# Stepwise Mutation of a Nanobody Against a MoaD/ThiS Family Protein

The surface covered by the binder was a mixed one: a greasy centre of aromatic and aliphatic side chains, drawn from neighbouring strands and loops, with charged residues of both signs around it. It belonged to a bacterial MoaD/ThiS family protein, the target of this work. The binder was a nanobody of 116 residues. Both chains were numbered sequentially from their first residue, so the nanobody numbers follow no antibody scheme.

Target sequence: MSKISETAADKPHKEIILEYYGAIRESRGISRESVMTCAEDIDELFKELASQNLIPYPRNILSVAINDEFGSFSSVIKNGDKVVFMTPVAGG

Starting nanobody: QVQLVESGGGLVQPGGRLRLSCAASGFIRNIFLVQWYRQSPGTERELVAAIFILNGDPDYGDSVKGRFTISRDNAKTTVYLEMNSLKPEDTATYYCSARRRSREYWGRGTQVTVSS

A model of the two together, with the target as the first chain:
Amino acid sequence: MSKISETAADKPHKEIILEYYGAIRESRGISRESVMTCAEDIDELFKELASQNLIPYPRNILSVAINDEFGSFSSVIKNGDKVVFMTPVAGG
Amino acid sequence: QVQLVESGGGLVQPGGRLRLSCAASGFIRNIFLVQWYRQSPGTERELVAAIFILNGDPDYGDSVKGRFTISRDNAKTTVYLEMNSLKPEDTATYYCSARRRSREYWGRGTQVTVSS
């Protein structure tokens, strides 16, 4: 079998719903959007979004939630997942 | 099941203040997000404020930023909306909602009327 069929371009696309709150919502100018991605985990998704300047915050200060539960950047994402990136509490 | 009870609404003069409470029974530490919405007759519901329960991170609608403060108690059983410098345009029914595991729960609402 050709290894060409196993490239990142062969990974199934998934629709991820992004919700924005606080400073991130103010930066994006919208509260929600859908994105199509081949990312397998939150870290890959974040890198895609950061490369497009959609989330202009460093990874090390962000928390993440998936489907209303706190997760991590290593958390696997699935089609239809709702993902929230959060900055630390302002003044905390 | 999460049950939400709003309280603290009432009649107040312009420039006044009120504190709304949203008490959630039984499952507050499993609640992801609590939001306050408001609605006047003939209008769409407007997001007023939101708070992530675990870390206390808040968000505000543009029309209330700087005047309203959302918070939760240390036990994470009650969410508050402190409303200062109230204006007649803040008159509305205020609803709290809670999100838990992609389910959304709503209270019955509490009326706030700002009138001279």

On the target, Tyr21, Ala65, Phe70, Val84, Met86 and Val89 supplied most of the nonpolar surface. Glu19, Glu26, Asp68 and Glu69 were acidic, while Arg25 and Lys82 were basic. The nanobody met them mainly through its three CDR loops. Every structure and every outcome described here was computed, and none was measured.

In each round, mutations were made in the current lead, which was at first the starting nanobody. A variant predicted to bind better became the new lead; otherwise the lead stayed.

## Round 1: Phe52→Gln and Pro58→Ile

Phe52→Gln and Pro58→Ile, both in CDR2, were together predicted to bind far worse than the starting nanobody, which remained the current lead. Phe52 had lain against the target's Tyr21, Val84 and Met86, whereas Pro58 had only grazed Gly22. The variant's pose was too uncertain for its new contacts to be read. A likely reason is that polar glutamine suited this nonpolar pocket poorly, though the two changes were not separated.

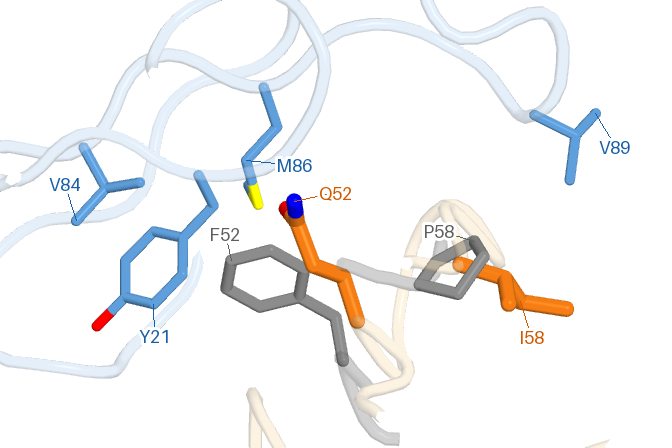
Close-up of Phe52→Gln and Pro58→Ile, with the old side chains gray, the new ones orange, and the target's Tyr21, Val84, Met86 and Val89 blue. Each close-up shows one of several predicted models, with close polar atoms joined by dashes; the text follows the consensus of the predictions, so the two can differ.

## Round 2: Asn55→Gln, Arg101→Ala and Ser102→Ala

Asn55→Gln in CDR2, with Arg101→Ala and Ser102→Ala in CDR3, came out behind in the prediction, and the lead was kept. In that lead, Asn55 touched the target's Val89, Arg101 formed a salt bridge with Glu69, and the backbone of Ser102 hydrogen-bonded to Asp68. No reliable placement was obtained for the variant. Alanine at 101 could not have kept the salt bridge, which may have contributed to the predicted loss.

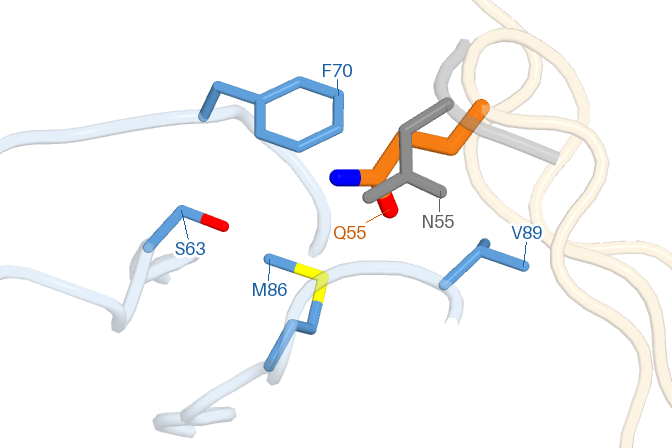
Close-up of Asn55→Gln, with the target's Ser63, Phe70, Met86 and Val89.

## Round 3: Asn55→Phe, Asp57→Val and Arg101→Asn

The combination of Asn55→Phe, Asp57→Val and Arg101→Asn brought a predicted loss, so the lead again stood. Phe55 left the target's Val89 for Phe70. Val57 also gave up Val89 and sat loosely near Thr87 and Pro88. Asn101, shorter and uncharged, lost the salt bridge to Glu69 and came only lightly near Asp68 and Glu69. That lost charge pairing is one plausible cause, but the round could not isolate it.

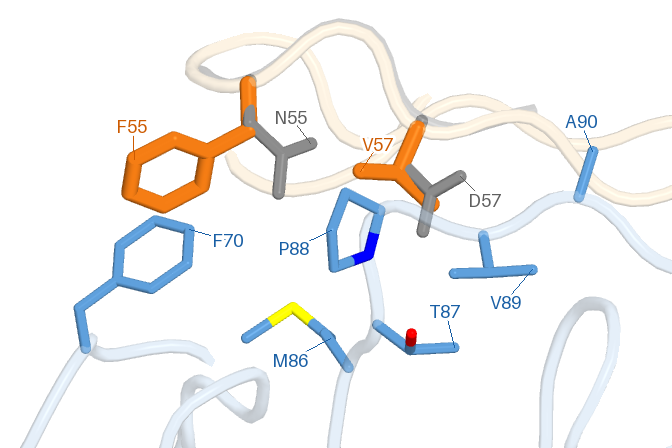
Close-up of Asn55→Phe and Asp57→Val, with the target's Phe70, Met86, Thr87, Pro88, Val89 and Ala90.

## Round 4: Asn55→Ile

Asn55→Ile, made alone, was predicted to be advantageous, and the variant became the current lead. Asn55 had rested on the target's Val89; Ile55 instead settled against Phe70 and Met86. Elsewhere in the binder, Phe32 gained a contact with Met86. The probable explanation is that a nonpolar side chain suited these nonpolar neighbours better than a polar amide did.

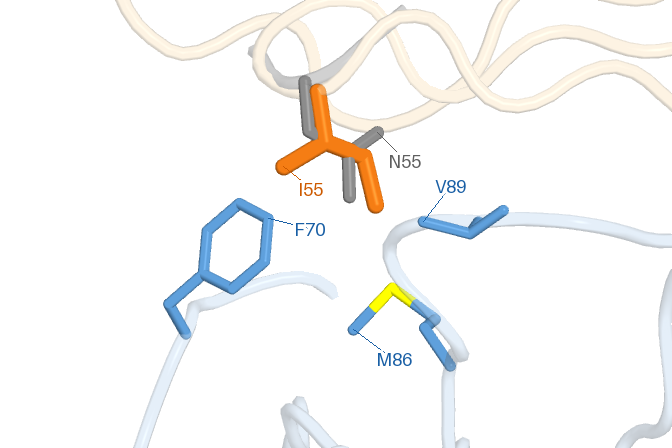
Close-up of Asn55→Ile, with the target's Phe70, Met86 and Val89.

## Round 5: Phe52→Tyr, Asp57→Phe and Asp59→Phe

Phe52→Tyr, Asp57→Phe and Asp59→Phe, all in CDR2, were jointly predicted to be severely damaging; the Ile55 lead was retained. In it, Phe52 covered the target's Tyr21, Val84 and Met86, and Asp57 sat lightly near Thr87, Val89 and Ala90. Asp59 did the most, with a salt bridge to Arg25, a side-chain hydrogen bond to the backbone of Gly22, and contact with Tyr21. The variant's own contacts were unresolved. Phenylalanine at 59 could not pair with Arg25, which probably mattered.

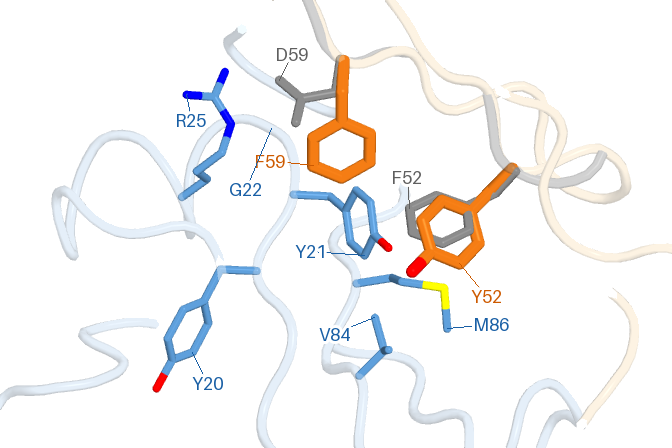
Close-up of Asp59→Phe and Phe52→Tyr, the variant laid onto the earlier design's pose, with the target's Tyr20, Tyr21, Gly22, Arg25, Val84 and Met86.

## Round 6: Leu54→Ile, Asp57→Leu and Pro58→Thr

With Leu54→Ile, Asp57→Leu and Pro58→Thr, the nanobody was predicted to bind better, and this triple variant took over as the current lead. Ile54 kept Leu54's place on the target's Phe70. Leu57 gained a firm contact with Met86, while Thr58, like Pro58 before it, stayed at the margin. There were costs: Phe32 lost Met86 and Phe52 lost Val84. Replacing a charged residue with a nonpolar one beside Met86 may have helped, but the credit cannot be divided.

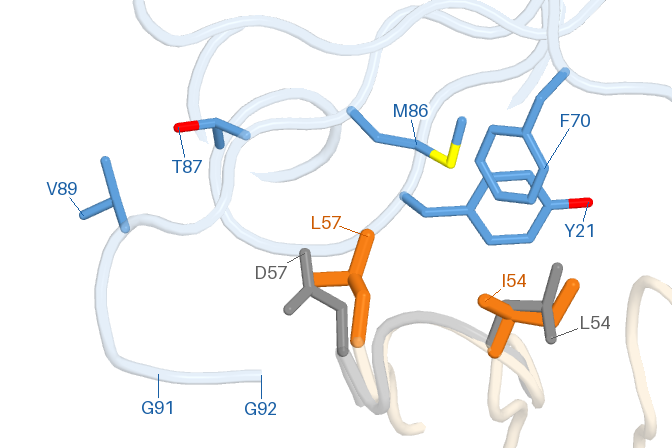
Close-up of Asp57→Leu and Leu54→Ile, with the target's Tyr21, Phe70, Met86, Thr87, Val89, Gly91 and Gly92.

## Round 7: Leu33→Phe, Leu57→Ile and Asp59→Glu

Leu33→Phe, Leu57→Ile and Asp59→Glu together gave a large predicted loss, leaving the lead in place. Leu33, in CDR1, had sat on the target's Tyr21, Leu57 on Met86, and Asp59 in its salt bridge with Arg25. The mutant's pose could not be trusted, so what replaced these contacts is unknown. Glutamate kept the negative charge but was longer, and phenylalanine was bulkier than leucine; poorer fit is a reasonable guess.

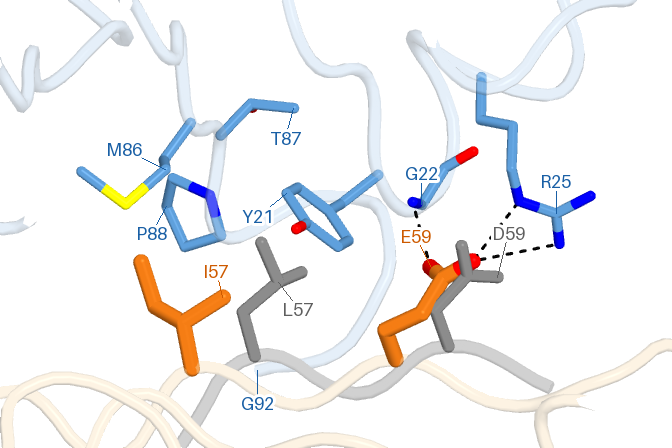
Close-up of Asp59→Glu and Leu57→Ile, with the target's Tyr21, Gly22, Arg25, Met86, Thr87, Pro88 and Gly92.

## Round 8: Phe32→Leu and Arg103→Val

Phe32→Leu in CDR1 and Arg103→Val in CDR3 came out ahead in the prediction and formed the new current lead. Leu32 kept all of Phe32's contacts, with the target's Ala65, Asp68 and Phe70. Arg103 had been only marginally near Asp68, and Val103 had no steady partner. Nearby, Phe52 regained Val84, the backbone of Arg101 bonded to that of Asp68, and the backbone of Ser102 switched from Asp68 to the backbone of Asn67. These shifts accompanied the gain, but do not show which mutation produced it.

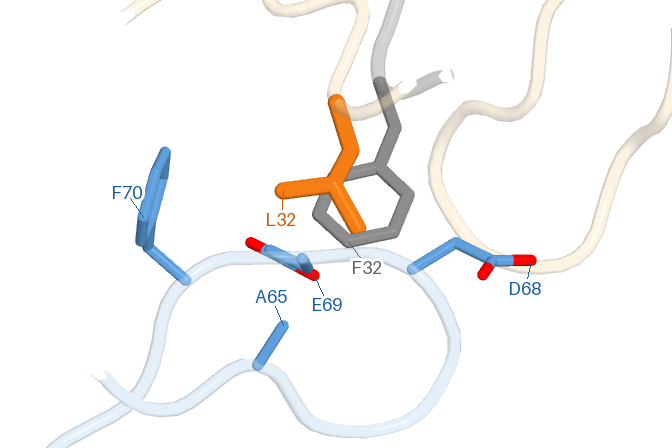
Close-up of Phe32→Leu, with the target's Ala65, Asp68, Glu69 and Phe70.

## Round 9: Leu32→Met, Phe52→Trp and Leu57→Val

Leu32→Met, Phe52→Trp and Leu57→Val were predicted to bind worse as a set, and the lead did not change. Met32 exchanged the target's Ala65 for Glu69. Trp52 kept Tyr21, Val84 and Met86 and added Ala65. Val57, however, only skimmed Met86, Thr87 and Pro88, where Leu57 had made solid contact with Met86. The shorter valine side chain may therefore have cost something, although other contacts shifted too.

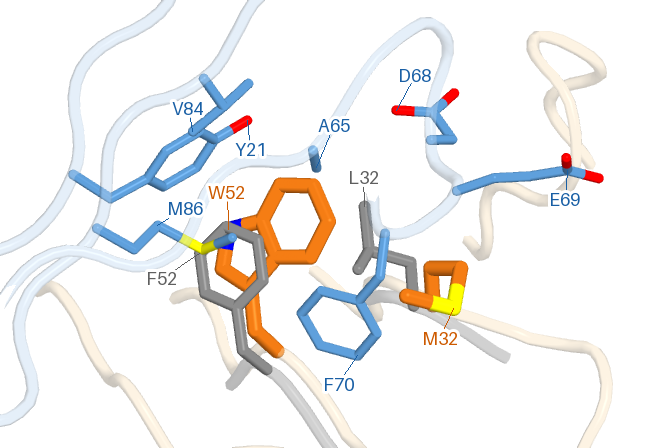
Close-up of Phe52→Trp and Leu32→Met, with the target's Tyr21, Ala65, Asp68, Glu69, Phe70, Val84 and Met86.

## Round 10: Ala50→Trp and Phe52→Leu

Ala50→Trp and Phe52→Leu, two CDR2 mutations, were predicted to be highly damaging in combination, and the lead was unchanged. Small Ala50 had touched the target's Tyr21, beside Phe52 with its contacts to Tyr21, Val84 and Met86. No dependable arrangement emerged for the pair. Tryptophan is far larger than alanine, so crowding is a likely, though unproven, cause.

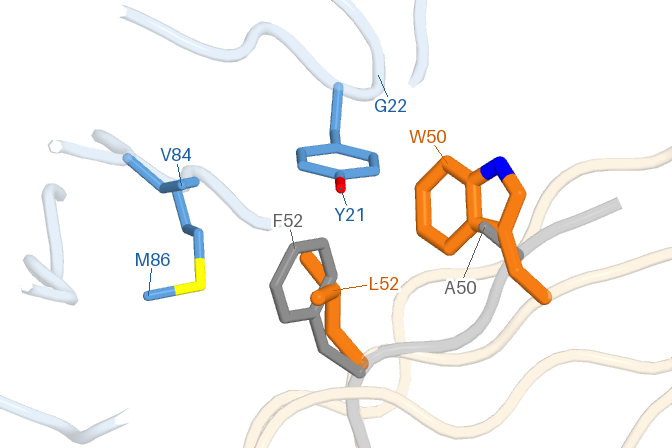
Close-up of Phe52→Leu and Ala50→Trp, with the target's Tyr21, Gly22, Val84 and Met86.

## Round 11: Asp59→Gln

Asp59→Gln, tested by itself, produced a large predicted loss, and the lead was kept. Gln59 still touched the target's Tyr21, and its side chain still hydrogen-bonded to the backbone of Gly22. The salt bridge to Arg25 was gone. So were Ala50's contact with Tyr21 and the hydrogen bond from Tyr60's backbone to Arg25. Since glutamine is neutral, the missing charge pairing is the most straightforward explanation.

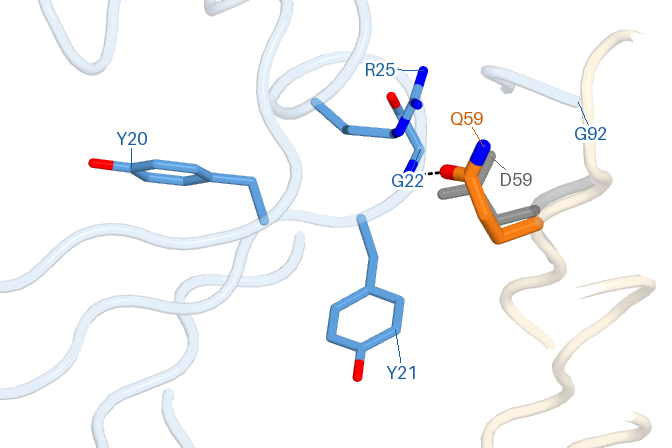
Close-up of Asp59→Gln, with the target's Tyr20, Tyr21, Gly22, Arg25 and Gly92.

## Round 12: Gln35→Leu and Asp59→Trp

Gln35→Leu in CDR1 and Asp59→Trp in CDR2 fell far behind in the prediction, so the lead stood. Gln35 had made only slight contact with the target's Tyr21, while Asp59 held Arg25 and Gly22. The new interface could not be resolved. Tryptophan carries no charge to offer Arg25, which is consistent with the loss.

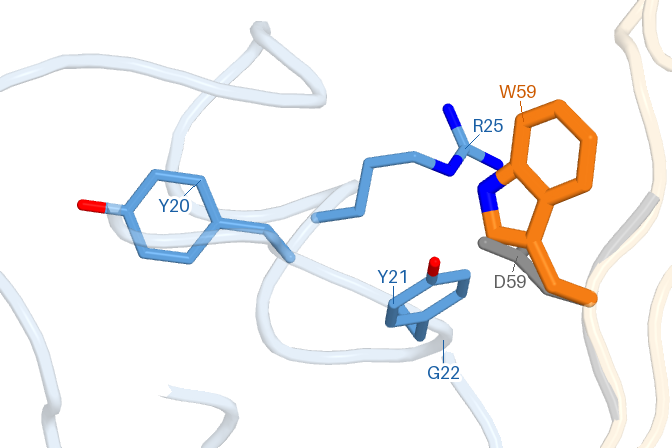
Close-up of Asp59→Trp, the variant laid onto the earlier design's pose, with the target's Tyr20, Tyr21, Gly22 and Arg25.

## Round 13: Ile54→Asp, Arg99→Tyr and Ser102→Gly

Ile54→Asp, Arg99→Tyr and Ser102→Gly were together predicted to bind far worse, and the lead was retained. Ile54 had covered the target's Phe70. Arg99 had formed salt bridges with Glu19 and Asp68 despite lying close to the like-charged Lys82, and Ser102 had hydrogen-bonded to Asn67. The variant had no trustworthy pose. Tyrosine could not replace Arg99's positive charge opposite two acids, a probable contributor among three changes.

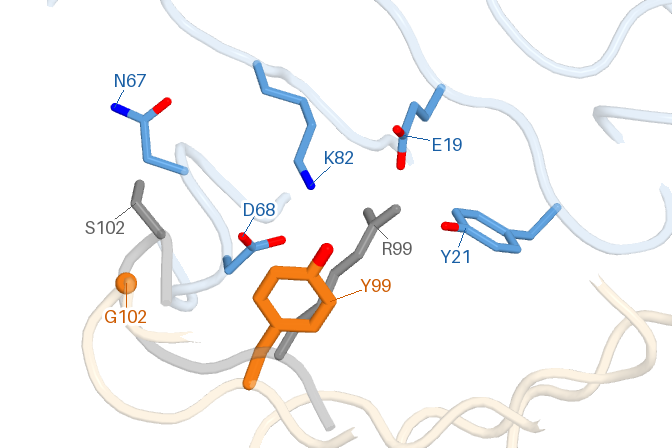
Close-up of Arg99→Tyr and Ser102→Gly, with the target's Glu19, Tyr21, Asn67, Asp68 and Lys82.

## Round 14: Asn30→Gly, Arg101→Gln and Ser102→Gly

Asn30→Gly, Arg101→Gln and Ser102→Gly gave a predicted gain, and the triple variant became the current lead. Gln101 lost the salt bridge with the target's Glu69 but still lay against it, and kept its backbone-to-backbone hydrogen bond with Asp68. Gly102 kept the equivalent bond with Asn67 and lost only the one made by serine's side chain. Gly30 came marginally near Asp68. The contacts, fewer on balance, do not explain the improvement.

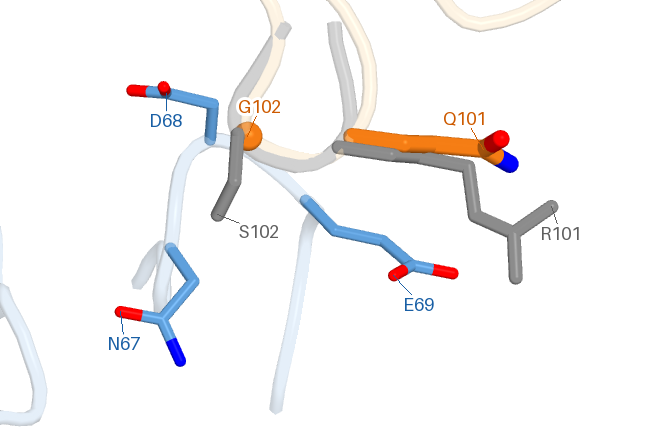
Close-up of Arg101→Gln and Ser102→Gly, with the target's Asn67, Asp68 and Glu69.

## Round 15: Gln101→Pro

Gln101→Pro, a single CDR3 mutation, was predicted to bind worse, and the lead held. Pro101 touched the target's Asp68 and Glu69, but the backbone hydrogen bond to Asp68 disappeared, as did Gly102's to Asn67. Proline has no backbone N–H to offer and is conformationally restricted, which probably disfavoured this bonded stretch.

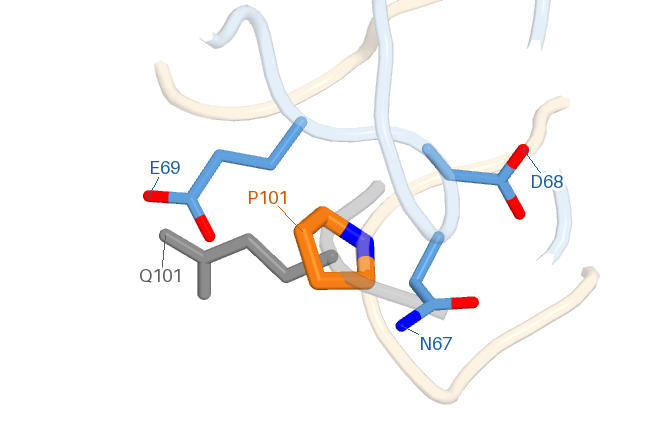
Close-up of Gln101→Pro, with the target's Asn67, Asp68 and Glu69.

## Round 16: Leu32→Val and Ile54→Asp

Leu32→Val and Ile54→Asp led to a large predicted loss, and the lead was not replaced. Val32 kept the target's Asp68 and Phe70 but lost Ala65. Asp54 still touched Phe70, so contact alone did not rescue the variant. A charged group against that aromatic ring was probably unfavourable, although the smaller Val32 may also have contributed.

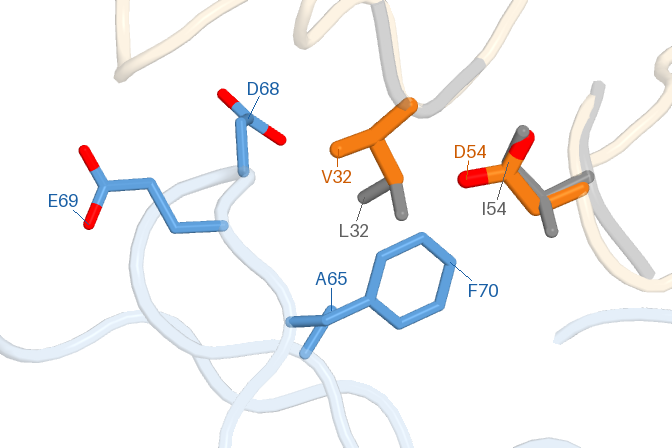
Close-up of Leu32→Val and Ile54→Asp, with the target's Ala65, Asp68, Glu69 and Phe70.

## The Final Design

The variant from round 14 remained the overall best, and it was predicted to bind far better than the starting nanobody.

Final nanobody: QVQLVESGGGLVQPGGRLRLSCAASGFIRGILLVQWYRQSPGTERELVAAIFIIIGLTDYGDSVKGRFTISRDNAKTTVYLEMNSLKPEDTATYYCSARRQGVEYWGRGTQVTVSS

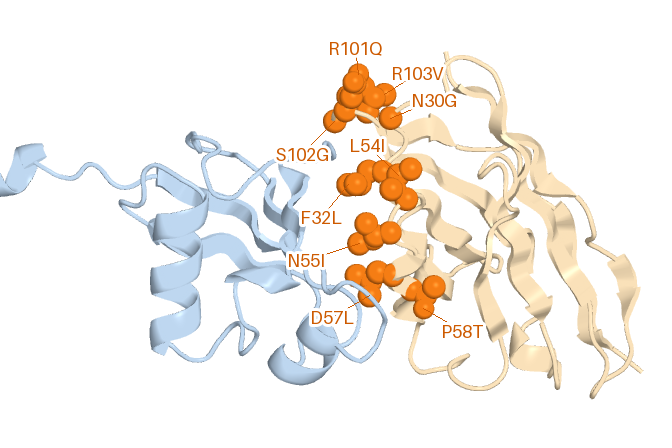
The whole final complex, with the target pale blue, the binder pale orange, and the side chains that differ from the start shown as orange spheres.

## What This Target Wanted from a Binder

The predictions favoured a nonpolar CDR2 surface over the target's Tyr21, Phe70, Val84 and Met86. Isoleucine at 55 had the clearest support, having been tested alone. Phenylalanine at 52 outlasted glutamine, tyrosine, tryptophan and leucine, though always in combined rounds. Leucine at 57 and isoleucine at 54 arrived together in a favourable round; valine, isoleucine and phenylalanine at 57, and aspartate at 54, appeared only in unfavourable sets. Leucine at 32 fits the same pattern, again without isolation.

Charge mattered most at position 59. Aspartate there paired with the target's Arg25, and the single change to glutamine was enough for a large predicted loss. Glutamate, phenylalanine and tryptophan also appeared only in heavily disfavoured variants. Arginine at 99, facing Glu19 and Asp68, is likewise worth keeping, on less certain evidence.

At 101, a salt bridge to Glu69 was not essential: glutamine was accepted in a favourable set, while proline alone was disfavoured. Glycine at 102 appeared in both a favourable and an unfavourable set, so its own effect is open. The predictions therefore advise against polar or charged groups over the greasy centre, loss of the negative charge facing Arg25, and proline at 101. They also urge caution with bulk at 33 and 50, beside Tyr21, where larger residues were tried only in company.